# Fitting a minibinder to a Streptomyces NUDIX hydrolase

How do you grip a surface where hydrophobic side chains sit among charges of both signs? A binder has to cover the greasy parts without stranding a charged group away from water or a partner. That is the problem at this largely helical site on a Streptomyces NUDIX hydrolase.

Target sequence: MHEDTDYAAPGHRRIGGQLLIRNDAGHVLLVRPSYKPGWIMPGGGALPDEGALAAASREAHQETSLTIKVRRFLLVDRIPANPESGAVEGYNVVFDGGVLAADAISEITLPKARPGREPELLDFKFVHPDDLVAHCEPYHLRRVTAALAVLTNALAPQYLELGRPVTNLDEEHGRA

Starting binder, 71 residues: DDDDDDDDIKIERKTYDYKDKDGKKYKIKVTIQINKKKGKGTEYVFLADPSGNTLKILAEKEFPLSKKELK

Computed backbone of the complex, before any changes:
């Protein structure tokens, strides 16, 4: 037995689910959380024993007040732990949430703050893909860009780390 | 009350036409993001189809802001 893993007590990892949602013009729905920098796709962490697809659907509903049909799987993006913030290593799964018609968009309602607390979401916005760079942190910009590329170019779903394709890691190690 | 997004983030863009060795047409989008709060800028190079849909990020490079840019 190699001492790197313990099958009875596996490492802690966060699982998250997000939806790529667009309007008729192809602009991407982003939300502005109060608790971290930048705009992100709607979504959030899975509950214990909850799958990423279910988490994406539940969180998007909580964040928009809409019931959004979850469609094809687009990508997984691994984010390493951040000791400074205390964030646990995570795997974020992105699914296509389709295109919202104007009447559905007019019904979007952010969740209200709990008494005595800041709202979890400050705003939402449909952002043209060219403007993602102005809204998203770099890792998230790469994630949304990849999700759009998978969707619009009918690519196979992708595995990313910090929003980057893994294949560059293989070439780096194999060619050095 | 006023426009506070220009205090923190500034975007500069240029788009070029590109044709590869096989004659396939693309657009190259060069975008510079200046983030005054973080004291840095980032240059992105995006590959896009002729309609402007981004296909992938070709390059990404951070650089520190000058004293002028930080003000």
């Amino acid at each position: 037995m190699h001492e790197d893993t313990d099958y009875a007590a596996p490492g802690h990892r966060r699982i998250g689910g997000q939806l790529l949602i667009r309007n008729d013009a192809g602009h991407v729905l982003l939300v502005r959380p109060s608790y971290k920098p930048g705009w992100i796709m709607p979504g959030g962490g899975a509950l214990p024993d909850e799958g990423a697809l279910a988490a994406a659907s539940r969180e998007a509903h909580q964040e928009t007040s809409l019931t959004i049909k979850v469609r094809r799987f687009l990508l997984v993006d691994r984010i390493p732990a951040n000791p400074e913030s205390g964030a646990v290593e995570g795997y974020n799964v992105v699914f296509d949430g389709g295109v919202l018609a104007a009447d559905a968009i007019s019904e979007i309602t952010l969740p209200k703050a709990r008494p005595g607390r800041e709202p979890e979401l400050l705003d939402f916005k449909f952002v043209h893909p060219d403007d993602l760079v102005a809204h998203c942190e770099p890792y998230h910009l790469r994630r949304v860009t990849a999700a759009l590329a998978v969707l619009t170019n009918a690519l196979a779903p992708q595995y990313l780390e910090l929003g980057r394709p893994v294949t560059n890691l293989d070439e780096e190690h194999g060619r050095a | 009350d006023d426009d506070d997004d220009d205090d923190d983030i500034k975007i500069e863009r240029k788009t070029y036409d590109y044709k590869d060795k096989d004659g396939k047409k693309y657009k190259i989008k060069v975008t510079i993001q200046i983030n005054k709060k973080k004291g840095k800028g980032t240059e992105y190079v995006f590959l896009a189809d002729p309609s402007g849909n981004t296909l992938k990020i070709l390059a990404e490079k951070e650089f520190p802001l000058s004293k002028k840019e930080l003000k």

All structures and binding effects here are computed, and none has been measured. Each change is made to the binder and judged against the running best.

## 1. Gln33→Arg

Gln33, on strand 2, rests against target Val133 and hydrogen-bonds to its backbone. For binding to the target, Gln33→Arg is predicted to be neutral. Arginine keeps both contacts and adds a salt bridge to target Glu137, perhaps too exposed to repay the cost of shedding water. The starting design stays.

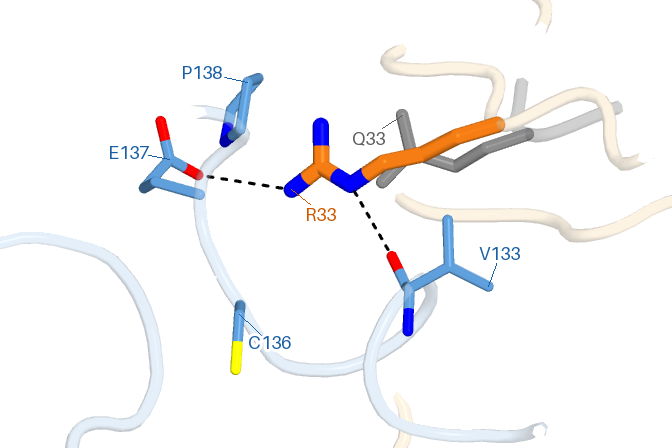
Gln33→Arg near target Val133 and Glu137, with the old side chain gray, the new one orange and target residues blue. Throughout, dashed lines are the polar contacts of just the one model drawn; only those that persist from model to model count as bonds in the text.

## 2. Thr54→His

Loop residue Thr54 leans on target Thr145. Predicted affinity decreases following Thr54→His. Histidine instead meets target Pro129 and hydrogen-bonds to Asp130, while binder Phe46 picks up Thr145. The ring may suit this loop poorly despite its new contacts, and it is dropped.

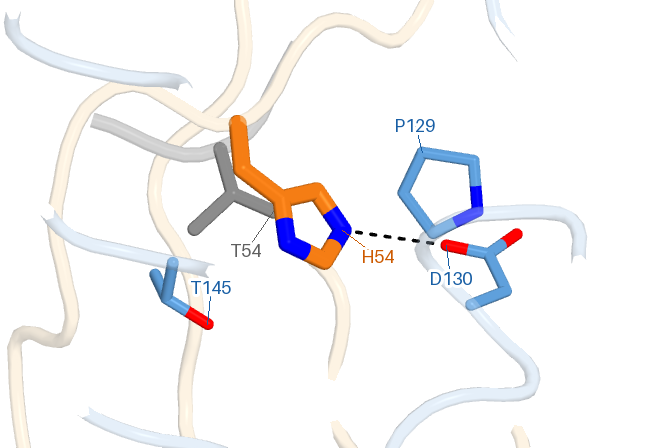
Thr54→His with target Pro129, Asp130 and Thr145.

## 3. Glu60→Phe

Glu60, on strand 4, forms salt bridges with target Arg142 and Arg164. When Glu60→Phe is introduced, predicted binding declines sharply. No reliable bound arrangement emerges, so the new contacts are unknown. Removing the arginines' negative partner is a plausible cause, and glutamate stays.

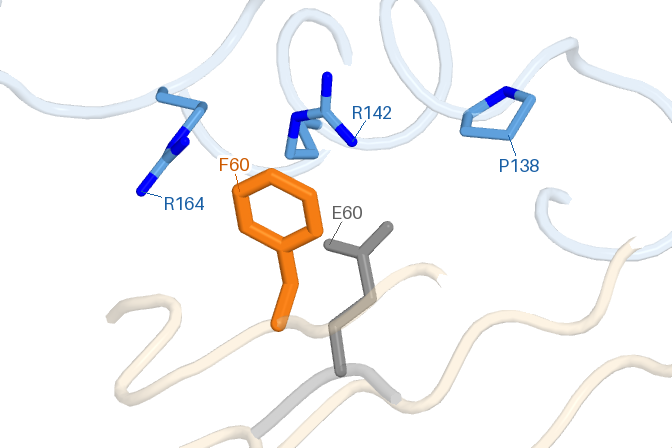
Glu60→Phe with target Arg142 and Arg164.

## 4. Thr54→Asn

Thr54 still sits against target Thr145. The Thr54→Asn variant's modelled engagement with the target likely intensifies. Asparagine only grazes target Asp130, Thr145, Ala149 and Asn153, while binder Glu60 settles against Arg142. Asparagine tolerates unusual backbone angles, so it may suit the loop better than threonine or histidine. This becomes the running best.

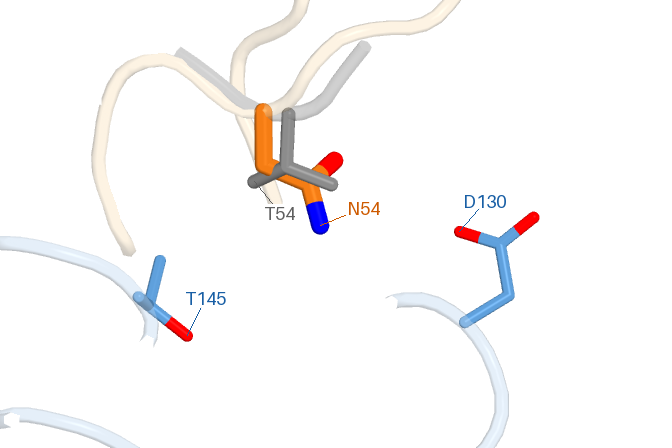
Thr54→Asn with target Asp130 and Thr145.

## 5. Lys71→Gln

Lys71, the binder's last residue, has no lasting target contact. Lys71→Gln is neutral for predicted binding. Glutamine also stays clear. Contacts appear elsewhere, including a salt bridge from binder Asp5 to target Arg32, but bring no evident benefit. Lysine stays.

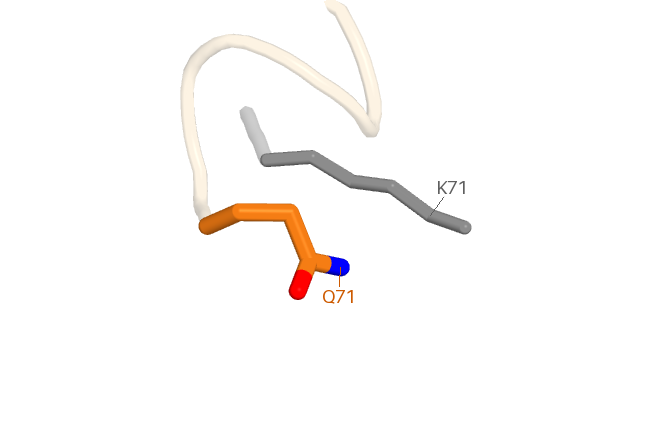
Lys71→Gln, with no target residue near enough to draw.

## 6. Arg13→Lys

Arg13, on strand 1, hydrogen-bonds to the backbone of target Asp130 and pairs with Asp131. Computed affinity decreases following Arg13→Lys. Lysine keeps both interactions and even packs against Asp130, so the contacts don't explain the loss. Arginine's broad, flat guanidinium may offer better bonding geometry, and it stays.

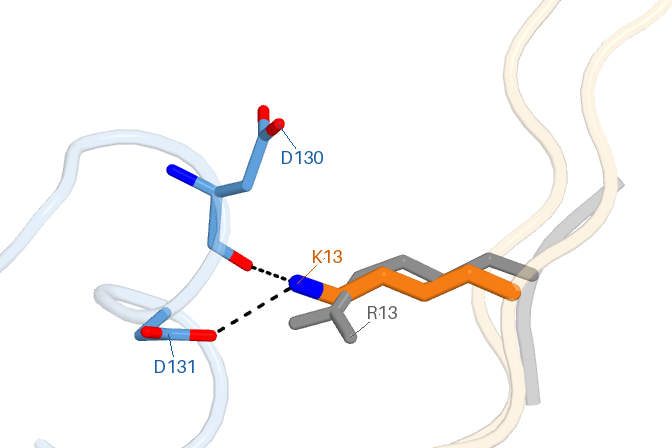
Arg13→Lys with target Asp130 and Asp131.

## 7. Leu55→Ile

Leu55, on strand 4, lies against target Asn153. With Leu55→Ile introduced, predicted binding improves. Isoleucine touches the same residue, but beta-branched side chains favor strands, so it may steady the binder's shape. The change is carried forward alongside Asn54.

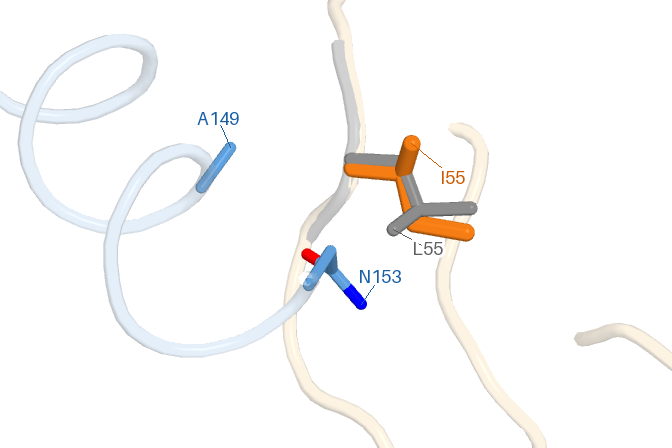
Leu55→Ile with target Ala149 and Asn153.

## 8. Ser51→Asp

Ser51 sits in a loop without a stable target partner. The Ser51→Asp variant's predicted engagement likely remains steady. Aspartate finds no partner either, and the salt bridge from binder Lys38 to target Glu137 disappears, suggesting that pair contributes little. Serine stays.

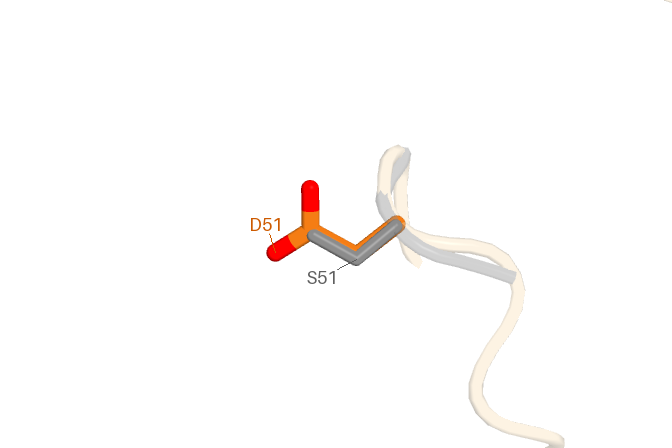
Ser51→Asp, with no target residue in drawing range.

## 9. Asn53→Ser

Loop residue Asn53 just brushes target Thr152 and Asn153. For predicted binding, Asn53→Ser is strongly detrimental. Serine makes no persistent contact, but losing so light a touch hardly accounts for the drop. An altered loop shape is one possibility. The change is discarded.

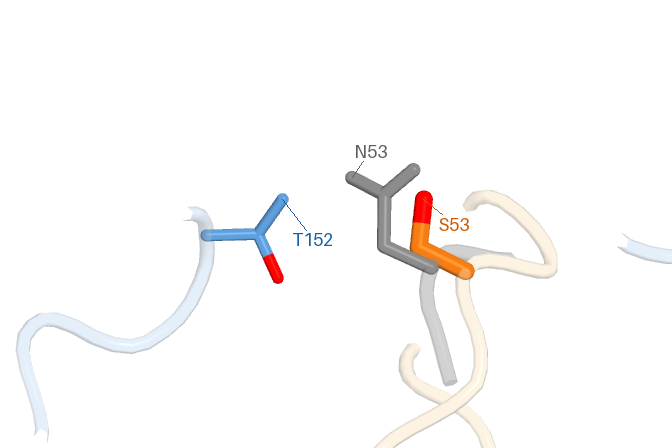
Asn53→Ser beside target Thr152.

## 10. Arg13→Asn

Arg13 still engages the backbone of target Asp130 and the charge of Asp131. Predicted affinity decreases following Arg13→Asn. The short, neutral amide holds neither. Taken with the lysine result, this suggests that both reach and the guanidinium group matter, and arginine stays.

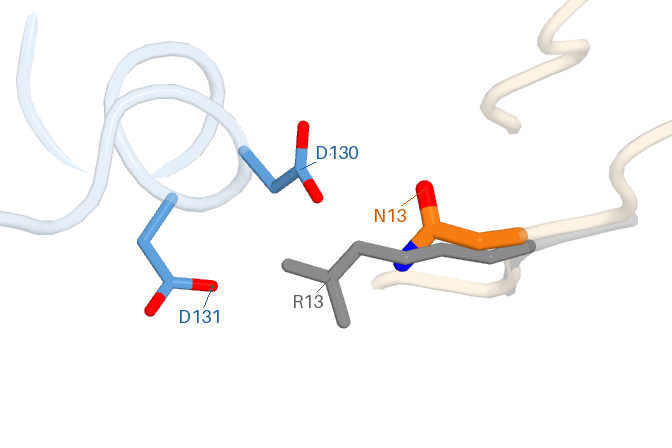
Arg13→Asn with target Asp130 and Asp131.

## 11. Ile11→Val + Thr31→Met + Gln33→Arg

Ile11, on strand 1, covers target Val133 and Ala134. On strand 2, Thr31 touches Val133 and Gln33 bonds to its backbone. When all three changes are introduced, modelled binding holds steady.

Val11 keeps isoleucine's contacts, Met31 extends to target Asp130, and Arg33 adds packing on Val133 and a bridge to Glu137. The patch may already be well covered, or gains and losses may cancel. The set is not adopted.

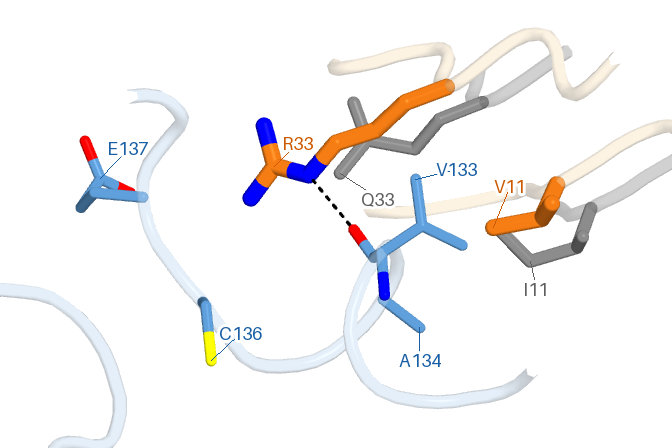
Gln33→Arg and Ile11→Val with target Val133, Ala134 and Glu137.

## 12. Glu60→Asp

In the running best, Glu60 both lies against target Arg142 and forms a salt bridge with it. The Glu60→Asp variant's computed engagement likely fades. Aspartate pairs with Arg142 and Arg164 but loses the packing. Phenylalanine lacks the charge and aspartate the length, so this position seems to need both. Glutamate stays.

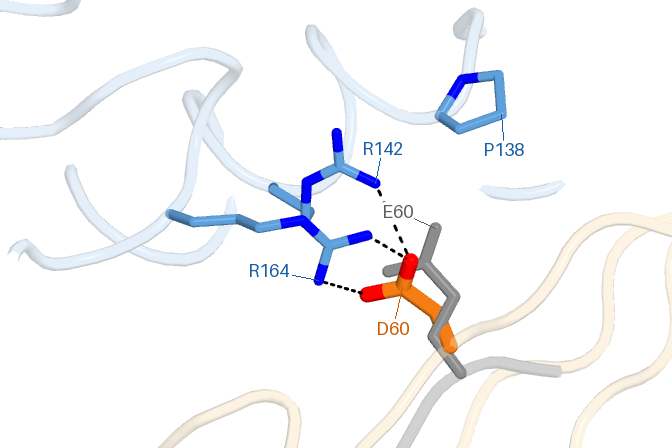
Glu60→Asp with target Arg142 and Arg164.

## 13. Tyr44→Trp

Tyr44, on strand 3, covers target Val133 and Leu141. Tyr44→Trp is predicted to be neutral for binding. The larger ring also reaches target Pro138 and Arg142, and binder Ile57 gains contact with Thr145, but binder Ile11 loses Val133. These effects may offset one another. Tyrosine stays.

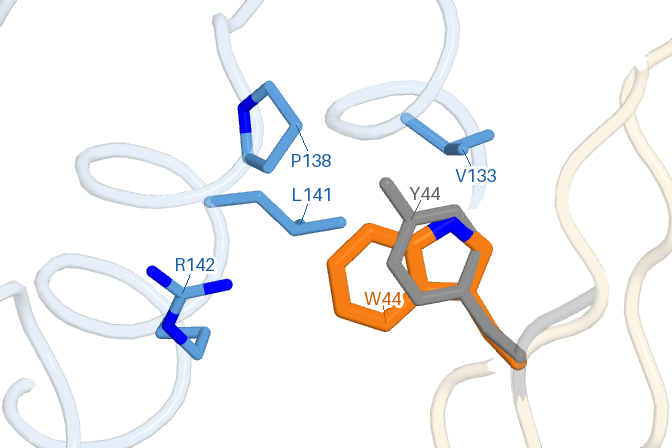
Tyr44→Trp with target Val133, Pro138, Leu141 and Arg142.

## 14. Ile55→Arg

Ile55 rests on target Asn153. Modelled affinity decreases following Ile55→Arg. Arginine keeps that contact but gains no salt bridge. Like leucine, it lacks beta branching, which fits the idea that strand preference matters here. Isoleucine stays.

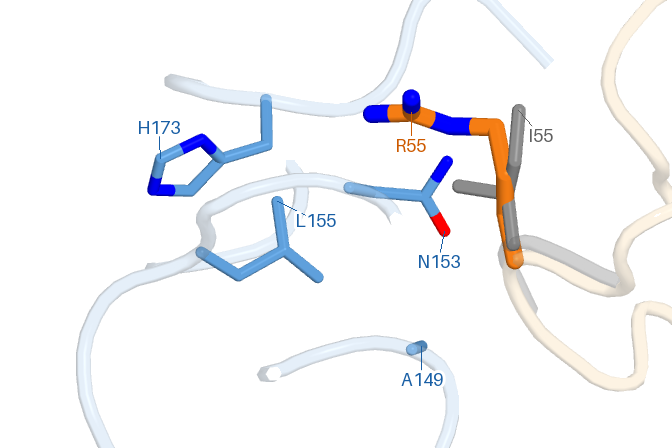
Ile55→Arg with target Ala149, Asn153, Leu155 and His173.

## 15. Gln33→Arg + Asn53→Leu + Ser66→Thr

Gln33 bonds to the backbone of target Val133, Asn53 skims Thr152 and Asn153, and loop residue Ser66 has no regular partner. When these changes are introduced together, predicted binding improves, and all are carried forward.

The binder shifts on the target. Arg33 packs on Val133, bonds to the backbones of Val133 and Cys136, and bridges to Glu137. Leu53 nestles against target Gly26, His128 and Pro129, while Thr66 remains free. Binder Asn54 gains a hydrogen bond to Thr152, Lys29 packs on Asp130 and Phe46 on Leu141, though Arg13 loses its bridge to Asp131.

Since Arg33 brings no gain in earlier designs, burial of Leu53 is a tempting explanation, but no design isolates it.

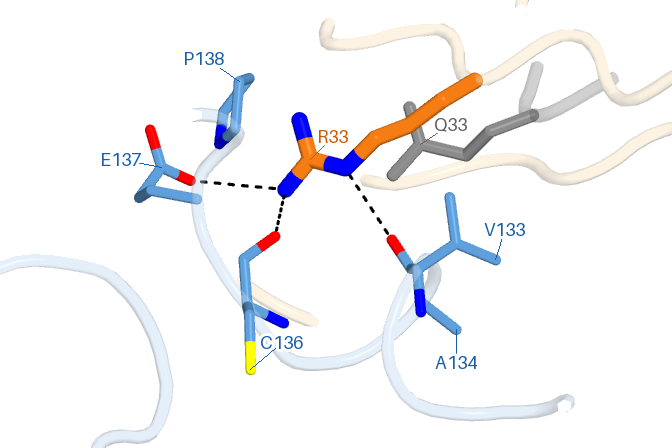
Gln33→Arg with target Val133, Cys136 and Glu137.

## 16. Asp6→Glu

Asp6, in the binder's first helix, touches and hydrogen-bonds to target Trp39. The Asp6→Glu variant's predicted engagement likely remains steady. Glutamate keeps the packing without the hydrogen bond, suggesting that the bond adds little. Aspartate stays.

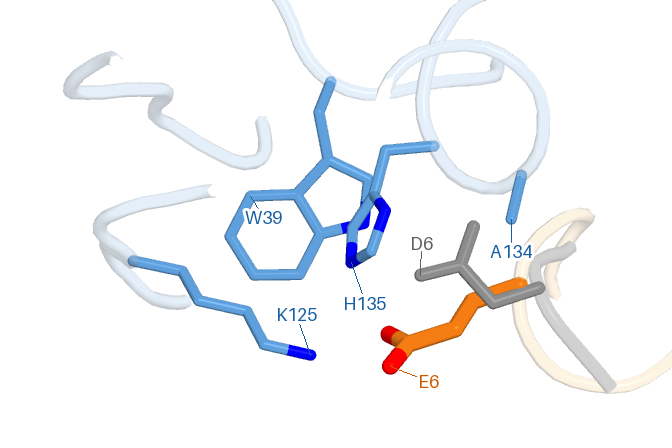
Asp6→Glu with target Trp39, Lys125, Ala134 and His135.

## What this target wants

The best overall is design 15, carrying Gln33→Arg + Asn53→Leu + Thr54→Asn + Leu55→Ile + Ser66→Thr. It is predicted to bind far better than the start, with a confidently modelled interface.

Final binder: DDDDDDDDIKIERKTYDYKDKDGKKYKIKVTIRINKKKGKGTEYVFLADPSGLNIKILAEKEFPLTKKELK

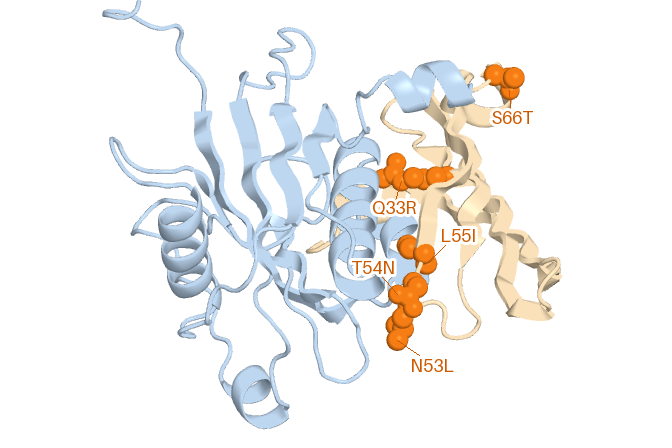
The final complex, with the target pale blue, the binder pale orange and side chains differing from the start as orange spheres.

The predictions favor a largely nonpolar strand face. Binder Ile11, Thr31, Tyr44 and Phe46 cover target Val133, with the aromatics also on Leu141, and Ile57 spans Leu141, Arg142 and Thr145. Extra bulk at position 44 brings no predicted gain.

Around that center, they favor arginine at binder position 13 for the backbone of target Asp130, and glutamate at 60 for Arg142 and Arg164. Binder Lys29 also pairs with Asp130. Arg33 reaches Glu137 and Leu53 lies by Pro129, though both are supported only as part of a combination.

They also favor asparagine at 54 and beta-branched isoleucine at 55, which ends up against target Pro129 and Thr145. They argue against lysine or asparagine at 13, serine at 53, histidine at 54, arginine at 55, and aspartate or especially phenylalanine at 60. Keeping the charge or adding a contact does not ensure better predicted binding, probably because length and shape must fit too.